# Nanobody variants against the RNA-binding protein YhbY

The target was YhbY from Bacillota, a small RNA-binding protein involved in ribosome assembly.

Target sequence: MTSKQRAKLRSLAMKTEPIYQIGKGGVSAAMLEGLSAALEKRELIKITVLRTCEQKASQIIEALARQLNAEPVTAVGNKIVLYRRSANENIEHIEF

Starting nanobody (VHH) sequence: QVQLQESGGGLVQPGGSLRLSCAASGFTFSLLGMNWVRQAPGEGREWVSSITHNGGRKYYADSVKGRFTIARDNVKNTLYLLMDSLKSDDTAVYYCARQVRFVFSDPEENFSWGQGTQVTVSS

Co-folded model of the target and the binder:
């Protein structure tokens, strides 16, 4: 992923509402499946890391991106943004 | 209910080959990455290989790289491990594993396992 592509994703992320929260218990199996489904629908998702979570957003984003096969876009404050191109040909893909 | 059922193990000579399968149900298989782990007698569990949800990336432990191939069929909801050039050190129970939660404290707590399939490499 190029610097130009990442900058576009960060710009889009500023307008994106968080759709999931990560707390003390981490990420459940249902949440992992839900995050993957959301990436297939939206390609770009924002996640809130609650203060009760022992790990920082910057630590979580790298491991979570690997588990989901997603690109870590940004981890600023308590927000994580992930990108993954969807295999669904019927959605409006994010263009670069 | 999540179910993982491994099969295809057996007794094989050194240098031999086996193909392990894992039938998965109770979750959306194509949305999650999958893993193979193994446990030799008297040892802890050892990560062997991982594959991404769509099969686009595959990862191997150094001990098996070049000899083992992980694959998945998202239509049949099946995970595979193709094992070539088997050595006595590969003797273990092999488990198909799905991540059930994401925490750093204990890798074994993060995974759901099948019942395993025995692979024995003996001359």
């Amino acid at each position: 992923m190029t610097s130009k592509q990442r900058a576009k994703l960060r710009s889009l992320a500023m307008k994106t509402e968080p759709i999931y929260q990560i707390g003390k218990g981490g990420v459940s199996a249902a949440m992992l499946e839900g995050l993957s489904a959301a990436l297939e629908k939206r390609e770009l998702i924002k996640i809130t890391v609650l203060r009760t979570c022992e790990q920082k957003a910057s630590q979580i984003i790298e491991a979570l991106a690997r588990q989901l096969n997603a690109e870590p876009v940004t981890a600023v404050g308590n927000k994580i943004v992930l990108y993954r191109r969807s295999a669904n040909e019927n959605i409006e893909h994010i263009e670069f | 209910q999540v179910q993982l059922q491994e099969s295809g193990g057996g007794l094989v000579q050194p240098g031999g080959s086996l193909r392990l399968s894992c039938a998965a149900s109770g979750f959306t298989f194509s949305l999650l990455g999958m893993n193979w782990v193994r446990q030799a007698p008297g040892e802890g569990r050892e990560w062997v290989s991982s594959i991404t949800h769509n099969g686009g990336r595959k990862y191997y432990a150094d001990s098996v790289k070049g000899r083992f191939t992980i694959a998945r069929d998202n239509v049949k909801n099946t995970l595979y491990l193709l094992m070539d050039s088997l050595k006595s050190d590969d003797t273990a129970v092999y488990y198909c594993a799905r991540q059930v939660r994401f925490v750093f404290s204990d890798p074994e707590e993060n995974f759901s396992w099948g019942q395993g399939t025995q692979v024995t490499v003996s001359s």

The site lay on two helical stretches of the target, A29 to E40 and Q59 to L68, and on nearby loop residues including V27, Q55, N69 and R84. Numbering is sequential along each chain and follows no antibody scheme.

All structures and effects on binding were computed, not measured. Each variant was built on and compared with the template, meaning the best design up to that point.

## CDR1 and CDR3 along the helices

T28Y/L32R was predicted to bind far more loosely than the starting template. In CDR1, T28 had hydrogen-bonded to target E33, while binder L32 rested against target L32. The variant could not be placed reliably on the target. Tyrosine may have been too large for the threonine's place, and arginine may have brought charge into a nonpolar contact, but their effects were not separated.

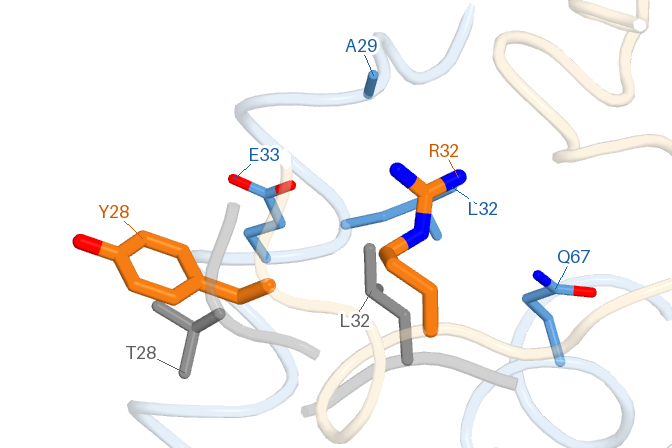
T28Y/L32R near target A29, L32, E33 and Q67, with old side chains in gray, new ones in orange and target residues in blue. Each close-up shows one of several predicted models, with close polar atoms joined by dashes; the text counts only contacts that most of the models share.

With F102L, the complex was expected to be more stable. This CDR3 position kept its backbone hydrogen bond and packing with target V27 and still touched target A63, but exchanged target I60 for L64. The smaller, more flexible leucine may have fitted this nonpolar patch better than a flat ring. F102L was carried forward.

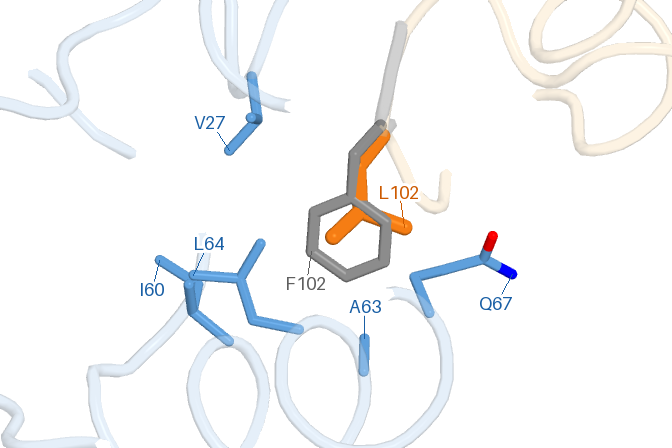
F102L among target V27, I60, A63, L64 and Q67.

Bearing L31N, the binder was predicted to bind much less strongly. L31 of CDR1 had lain against target S36 and A37, with a backbone hydrogen bond to S36. No dependable binding mode emerged with asparagine, which is similar in size but polar and probably covered this helix surface poorly.

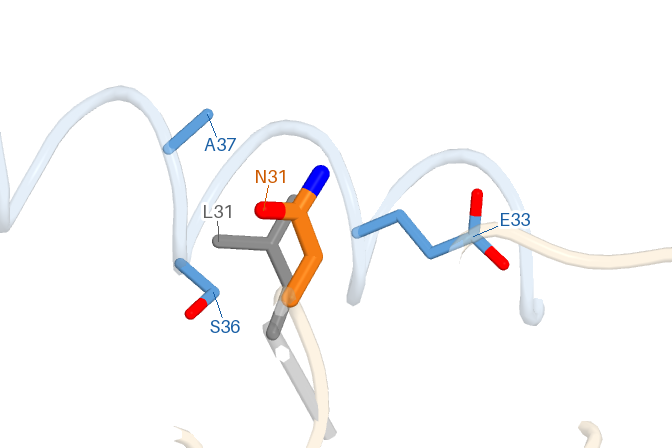
L31N beside target E33, S36 and A37.

R101Q was flagged as probably far looser than the template. R101 of CDR3 had donated a hydrogen bond to the backbone of target G25, and the variant's position on the target was uncertain. Glutamine can also donate hydrogen bonds, so arginine's reach or charge may have been what mattered.

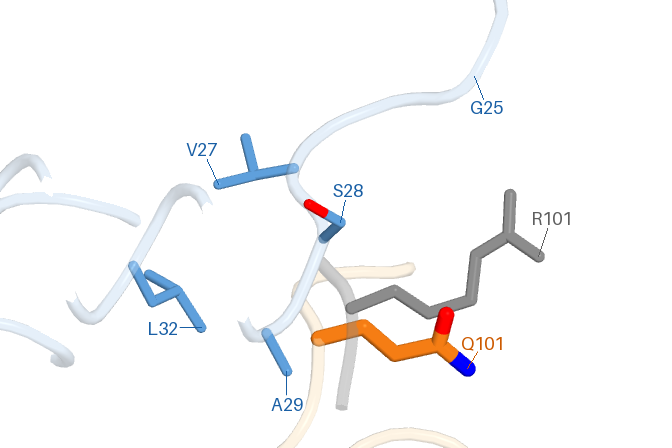
R101Q near target G25, V27, S28, A29 and L32.

## Around target Q55 to N69

Once the binder acquired R57W, the modelled complex was much less stable. R57 of CDR2 had only grazed target N69, and the variant gave no trustworthy structure of the complex. So slight a contact did not explain the size of the loss.

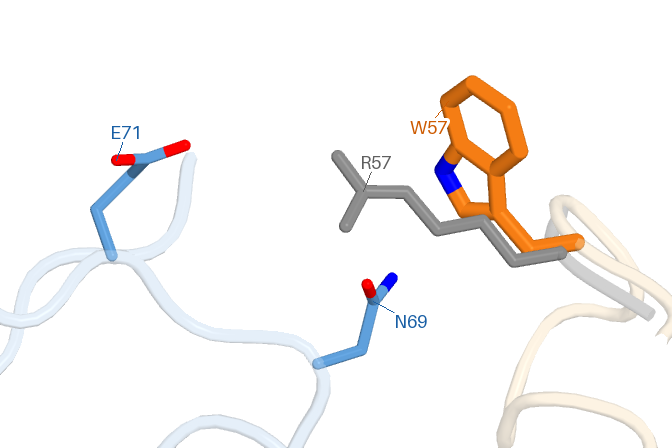
R57W beside target N69 and E71.

Carrying H53F/F104W, the binder was expected to hold the target far more weakly. H53 of CDR2 had leaned on target R84, and F104 of CDR3 on target Q55 and A63. The substitutions removed histidine's polar nitrogens and enlarged the ring at 104. The new contacts could not be assigned, and either change could have been responsible.

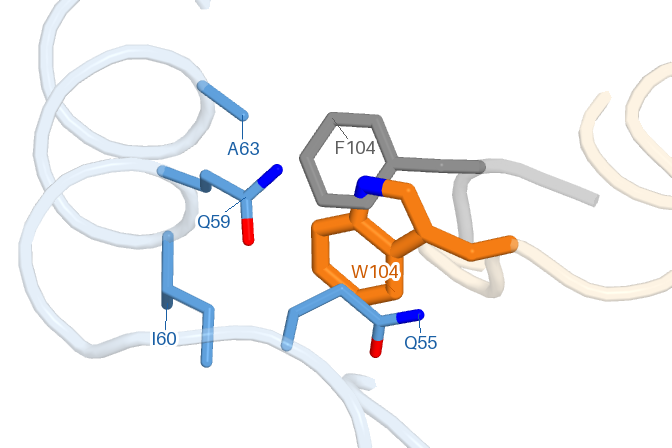
F104W near target Q55, Q59, I60 and A63.

V103F was predicted to be tighter than the template. Valine had merely brushed target G25, whereas phenylalanine packed against target Q55, I60 and A63. The larger ring apparently let CDR3 reach a partly nonpolar surface that valine could not cover. V103F joined F102L in the template.

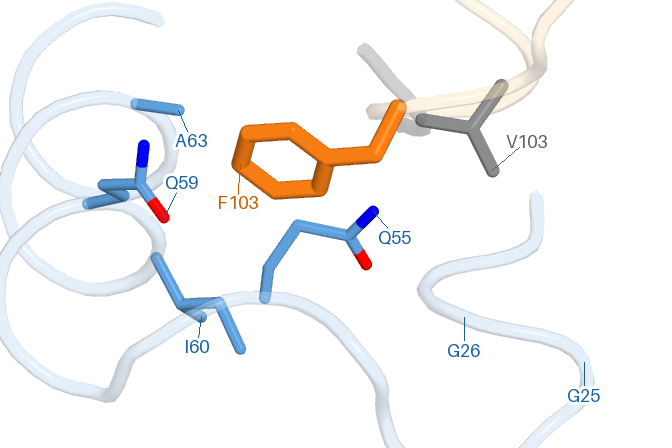
V103F with target G25, Q55, I60 and A63.

With G33P/G56D, the complex was computed to be much more stable. In CDR1, proline turned a marginal contact with target Q67 into packing. In CDR2, aspartate formed a hydrogen bond to target N69, where glycine had made no lasting contact. Binder T28 also gained packing on target E33. Replacing the glycines may have stiffened the loops as well, although neither substitution was tested alone. Both were carried forward.

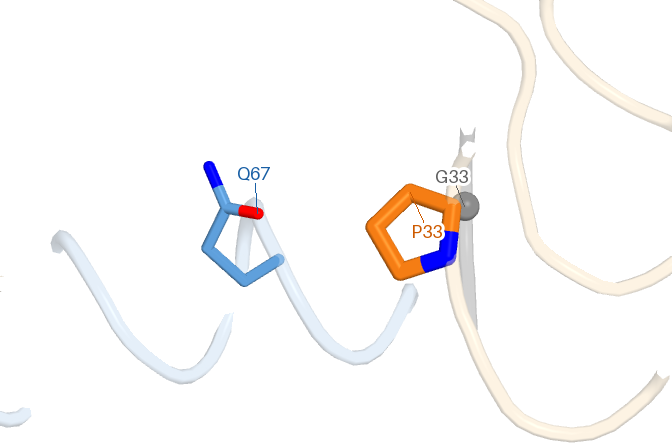
G33P beside target Q67.

## Around the target helix from A29 to E40

Bearing L31I/F103T, the binder was predicted to bind far less strongly. L31 had covered target S36 and A37, and F103 had covered target Q55, I60 and A63. The variant had no reliable placement. Threonine probably lacked the ring's reach, and isoleucine's branch near the backbone changed the shape at 31, but the share of each was unknown.

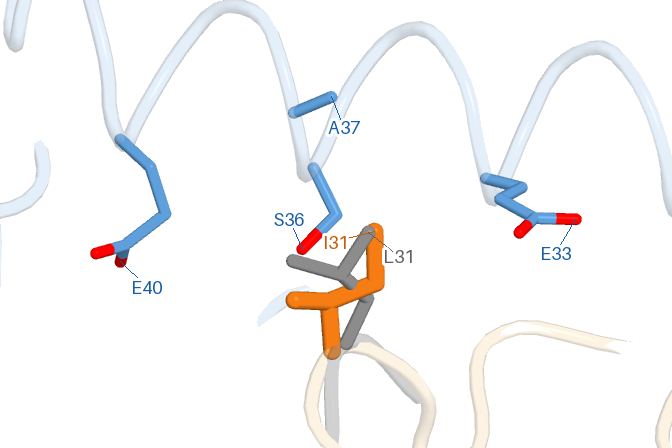
L31I near target E33, S36, A37 and E40.

F27V came out far looser than the template in the prediction. F27 of CDR1 had only skimmed target E33, and valine made no persistent contact. Elsewhere, binder T28 lost its backbone hydrogen bond to target E33, and binder N54 its hydrogen bond to target N69. Gains did not compensate: binder R98 formed a salt bridge with target E33, L31 packed on that same residue, and L102 on target L64. The ring may have supported the shape of CDR1 from within.

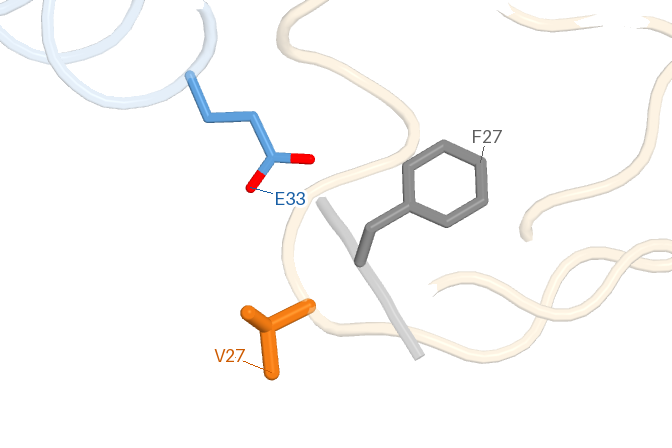
F27V beside target E33.

With V100L, the complex was expected to be about as stable as before, and the template kept valine. The backbone hydrogen bond between this CDR3 position and target A29 survived, although packing on A29 was lost. This suggested that the main-chain pairing mattered more than that side-chain contact.

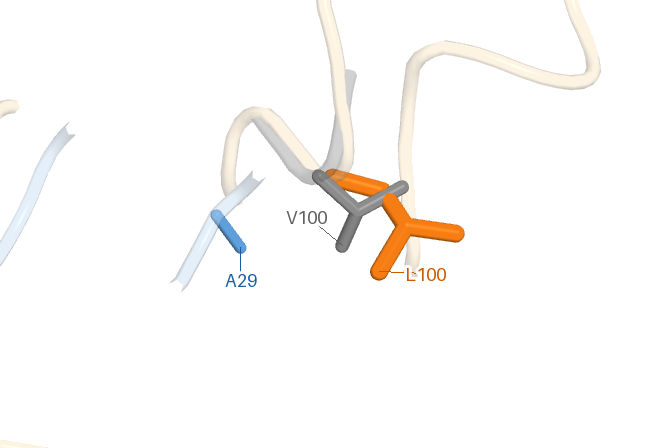
V100L beside target A29.

Carrying L31T, the binder had much weaker predicted affinity. Threonine preserved the backbone hydrogen bond to target S36 but no longer packed on S36 or A37. Binder T28 also lost its hydrogen bonding and packing with target E33. The leucine side chain therefore seemed to help seat the neighbouring part of CDR1.

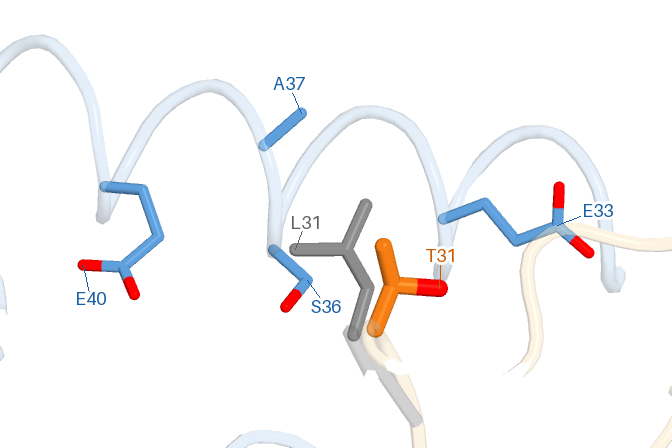
L31T near target E33, S36, A37 and E40.

L31T/V100T was flagged as probably far looser than the template. Both positions kept their backbone hydrogen bonds, but 31 lost its packing on target S36 and A37, and 100 on target A29. Binder T28 again let go of target E33, which gained a salt bridge with binder R98. Since L31T alone had caused a large loss, the cost of V100T could not be judged.

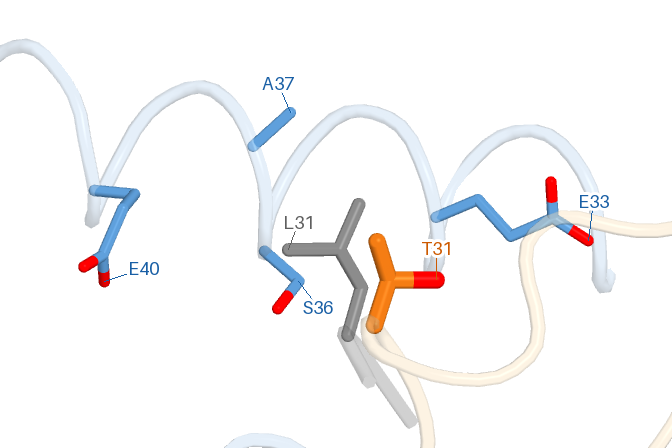
L31T in the double variant, with target E33, S36, A37 and E40.

## CDR2 at target N69 and R84, and the helix contacts

Once the binder acquired H53G, the modelled complex was far less stable. H53 had packed against target N69 and R84, and no convincing arrangement was found without it. Glycine removed the side chain and probably made CDR2 more flexible.

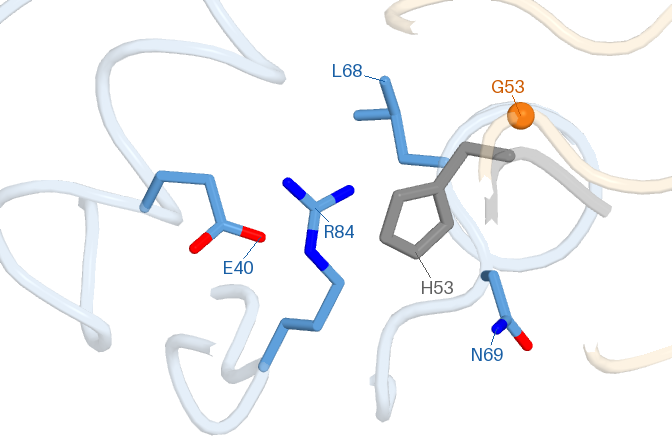
H53G near target E40, L68, N69 and R84.

Bearing H53I, the binder was expected to bind much less strongly. Isoleucine made only glancing contact with target S36 and R84, in place of histidine's packing on target N69 and R84. A flat, polar ring may have suited these polar neighbours better than a branched hydrocarbon.

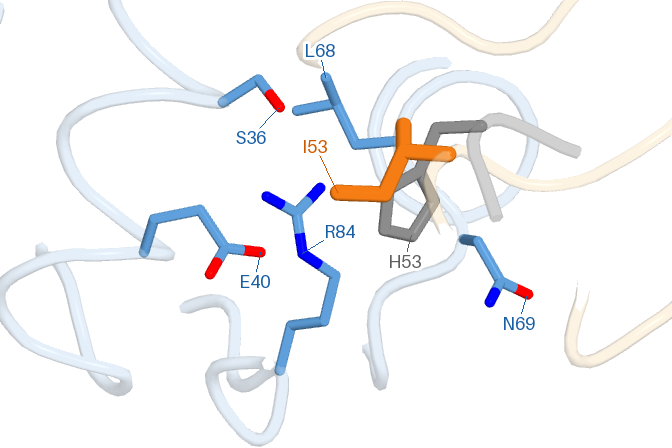
H53I among target S36, E40, L68, N69 and R84.

L31T/H53I was predicted to be far looser than the template. Each substitution alone had eroded packing, at target S36 and A37 or at target N69 and R84. Together they left the binding mode unresolved, with no sign that one compensated for the other.

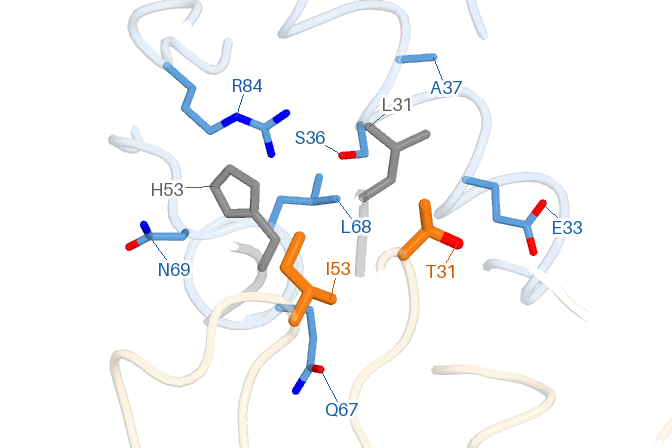
L31T/H53I with target S36, A37, N69 and R84.

With L32E/V100A, the complex was computed to be much less stable. Binder L32 had rested on target L32 and E33, and V100 on target A29. The variant could not be positioned with confidence. Glutamate may have been repelled by target E33, and alanine offered less packing surface, but neither effect was isolated.

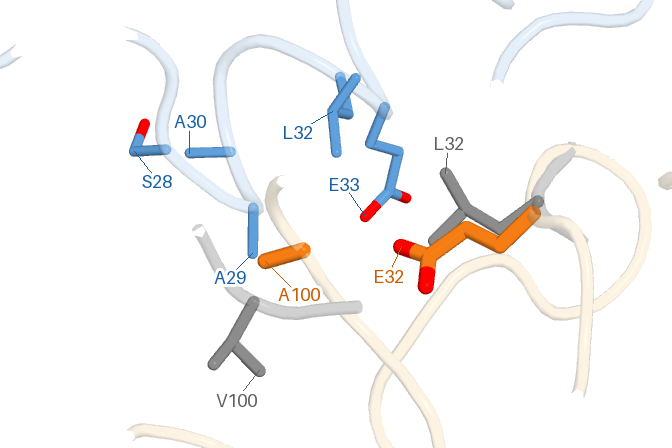
L32E/V100A laid onto the template's pose, near target A29, L32 and E33.

Carrying D56S, the binder was predicted to bind with essentially unchanged strength, and the template kept aspartate. Serine also hydrogen-bonded to target N69, which suggested that a small polar group was enough and the negative charge was dispensable.

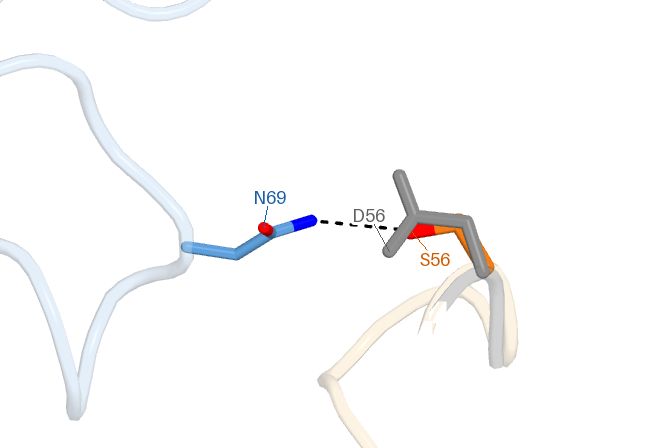
D56S beside target N69.

## The whole interface

The best design carried G33P/G56D/F102L/V103F. It was predicted to bind far better than the starting nanobody, and its interface was modelled with confidence.

Final sequence: QVQLQESGGGLVQPGGSLRLSCAASGFTFSLLPMNWVRQAPGEGREWVSSITHNGDRKYYADSVKGRFTIARDNVKNTLYLLMDSLKSDDTAVYYCARQVRLFFSDPEENFSWGQGTQVTVSS

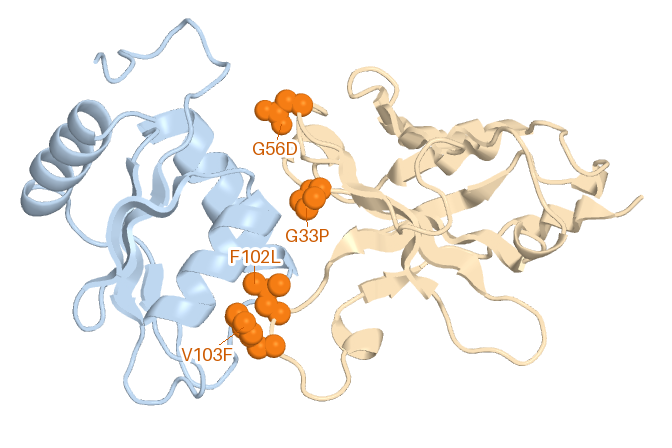
The final complex, with the target in pale blue, the binder in pale orange and side chains that differ from the start as orange spheres.

In CDR1, the predictions favored leucine at 31 over target S36 and A37, where asparagine and threonine were both costly. They also favored keeping T28 hydrogen-bonded to target E33 and a nonpolar L32 against target L32, although those positions were changed only in pairs. F27 was worth keeping despite little direct contact. Proline at 33, against target Q67, was favored together with a small hydrogen-bonding residue at CDR2 position 56, either aspartate or serine, facing target N69.

Elsewhere in CDR2, the preferred residues were histidine at 53, against target N69 and R84, and arginine over tryptophan at 57. In CDR3, the favored arrangement paired the backbones of 100 and 102 with target A29 and V27, while the unvaried Q99 contacted target L32 and Q67. Valine or leucine served at 100, arginine at 101, leucine at 102, and phenylalanine at 103 to reach target Q55, I60 and A63.

The predictions argued against making position 31 polar, removing the rings at 27 or 53, and exchanging R101 for glutamine. They gave no general reward for bulk: a smaller side chain was favored at 102 and a larger one right beside it at 103.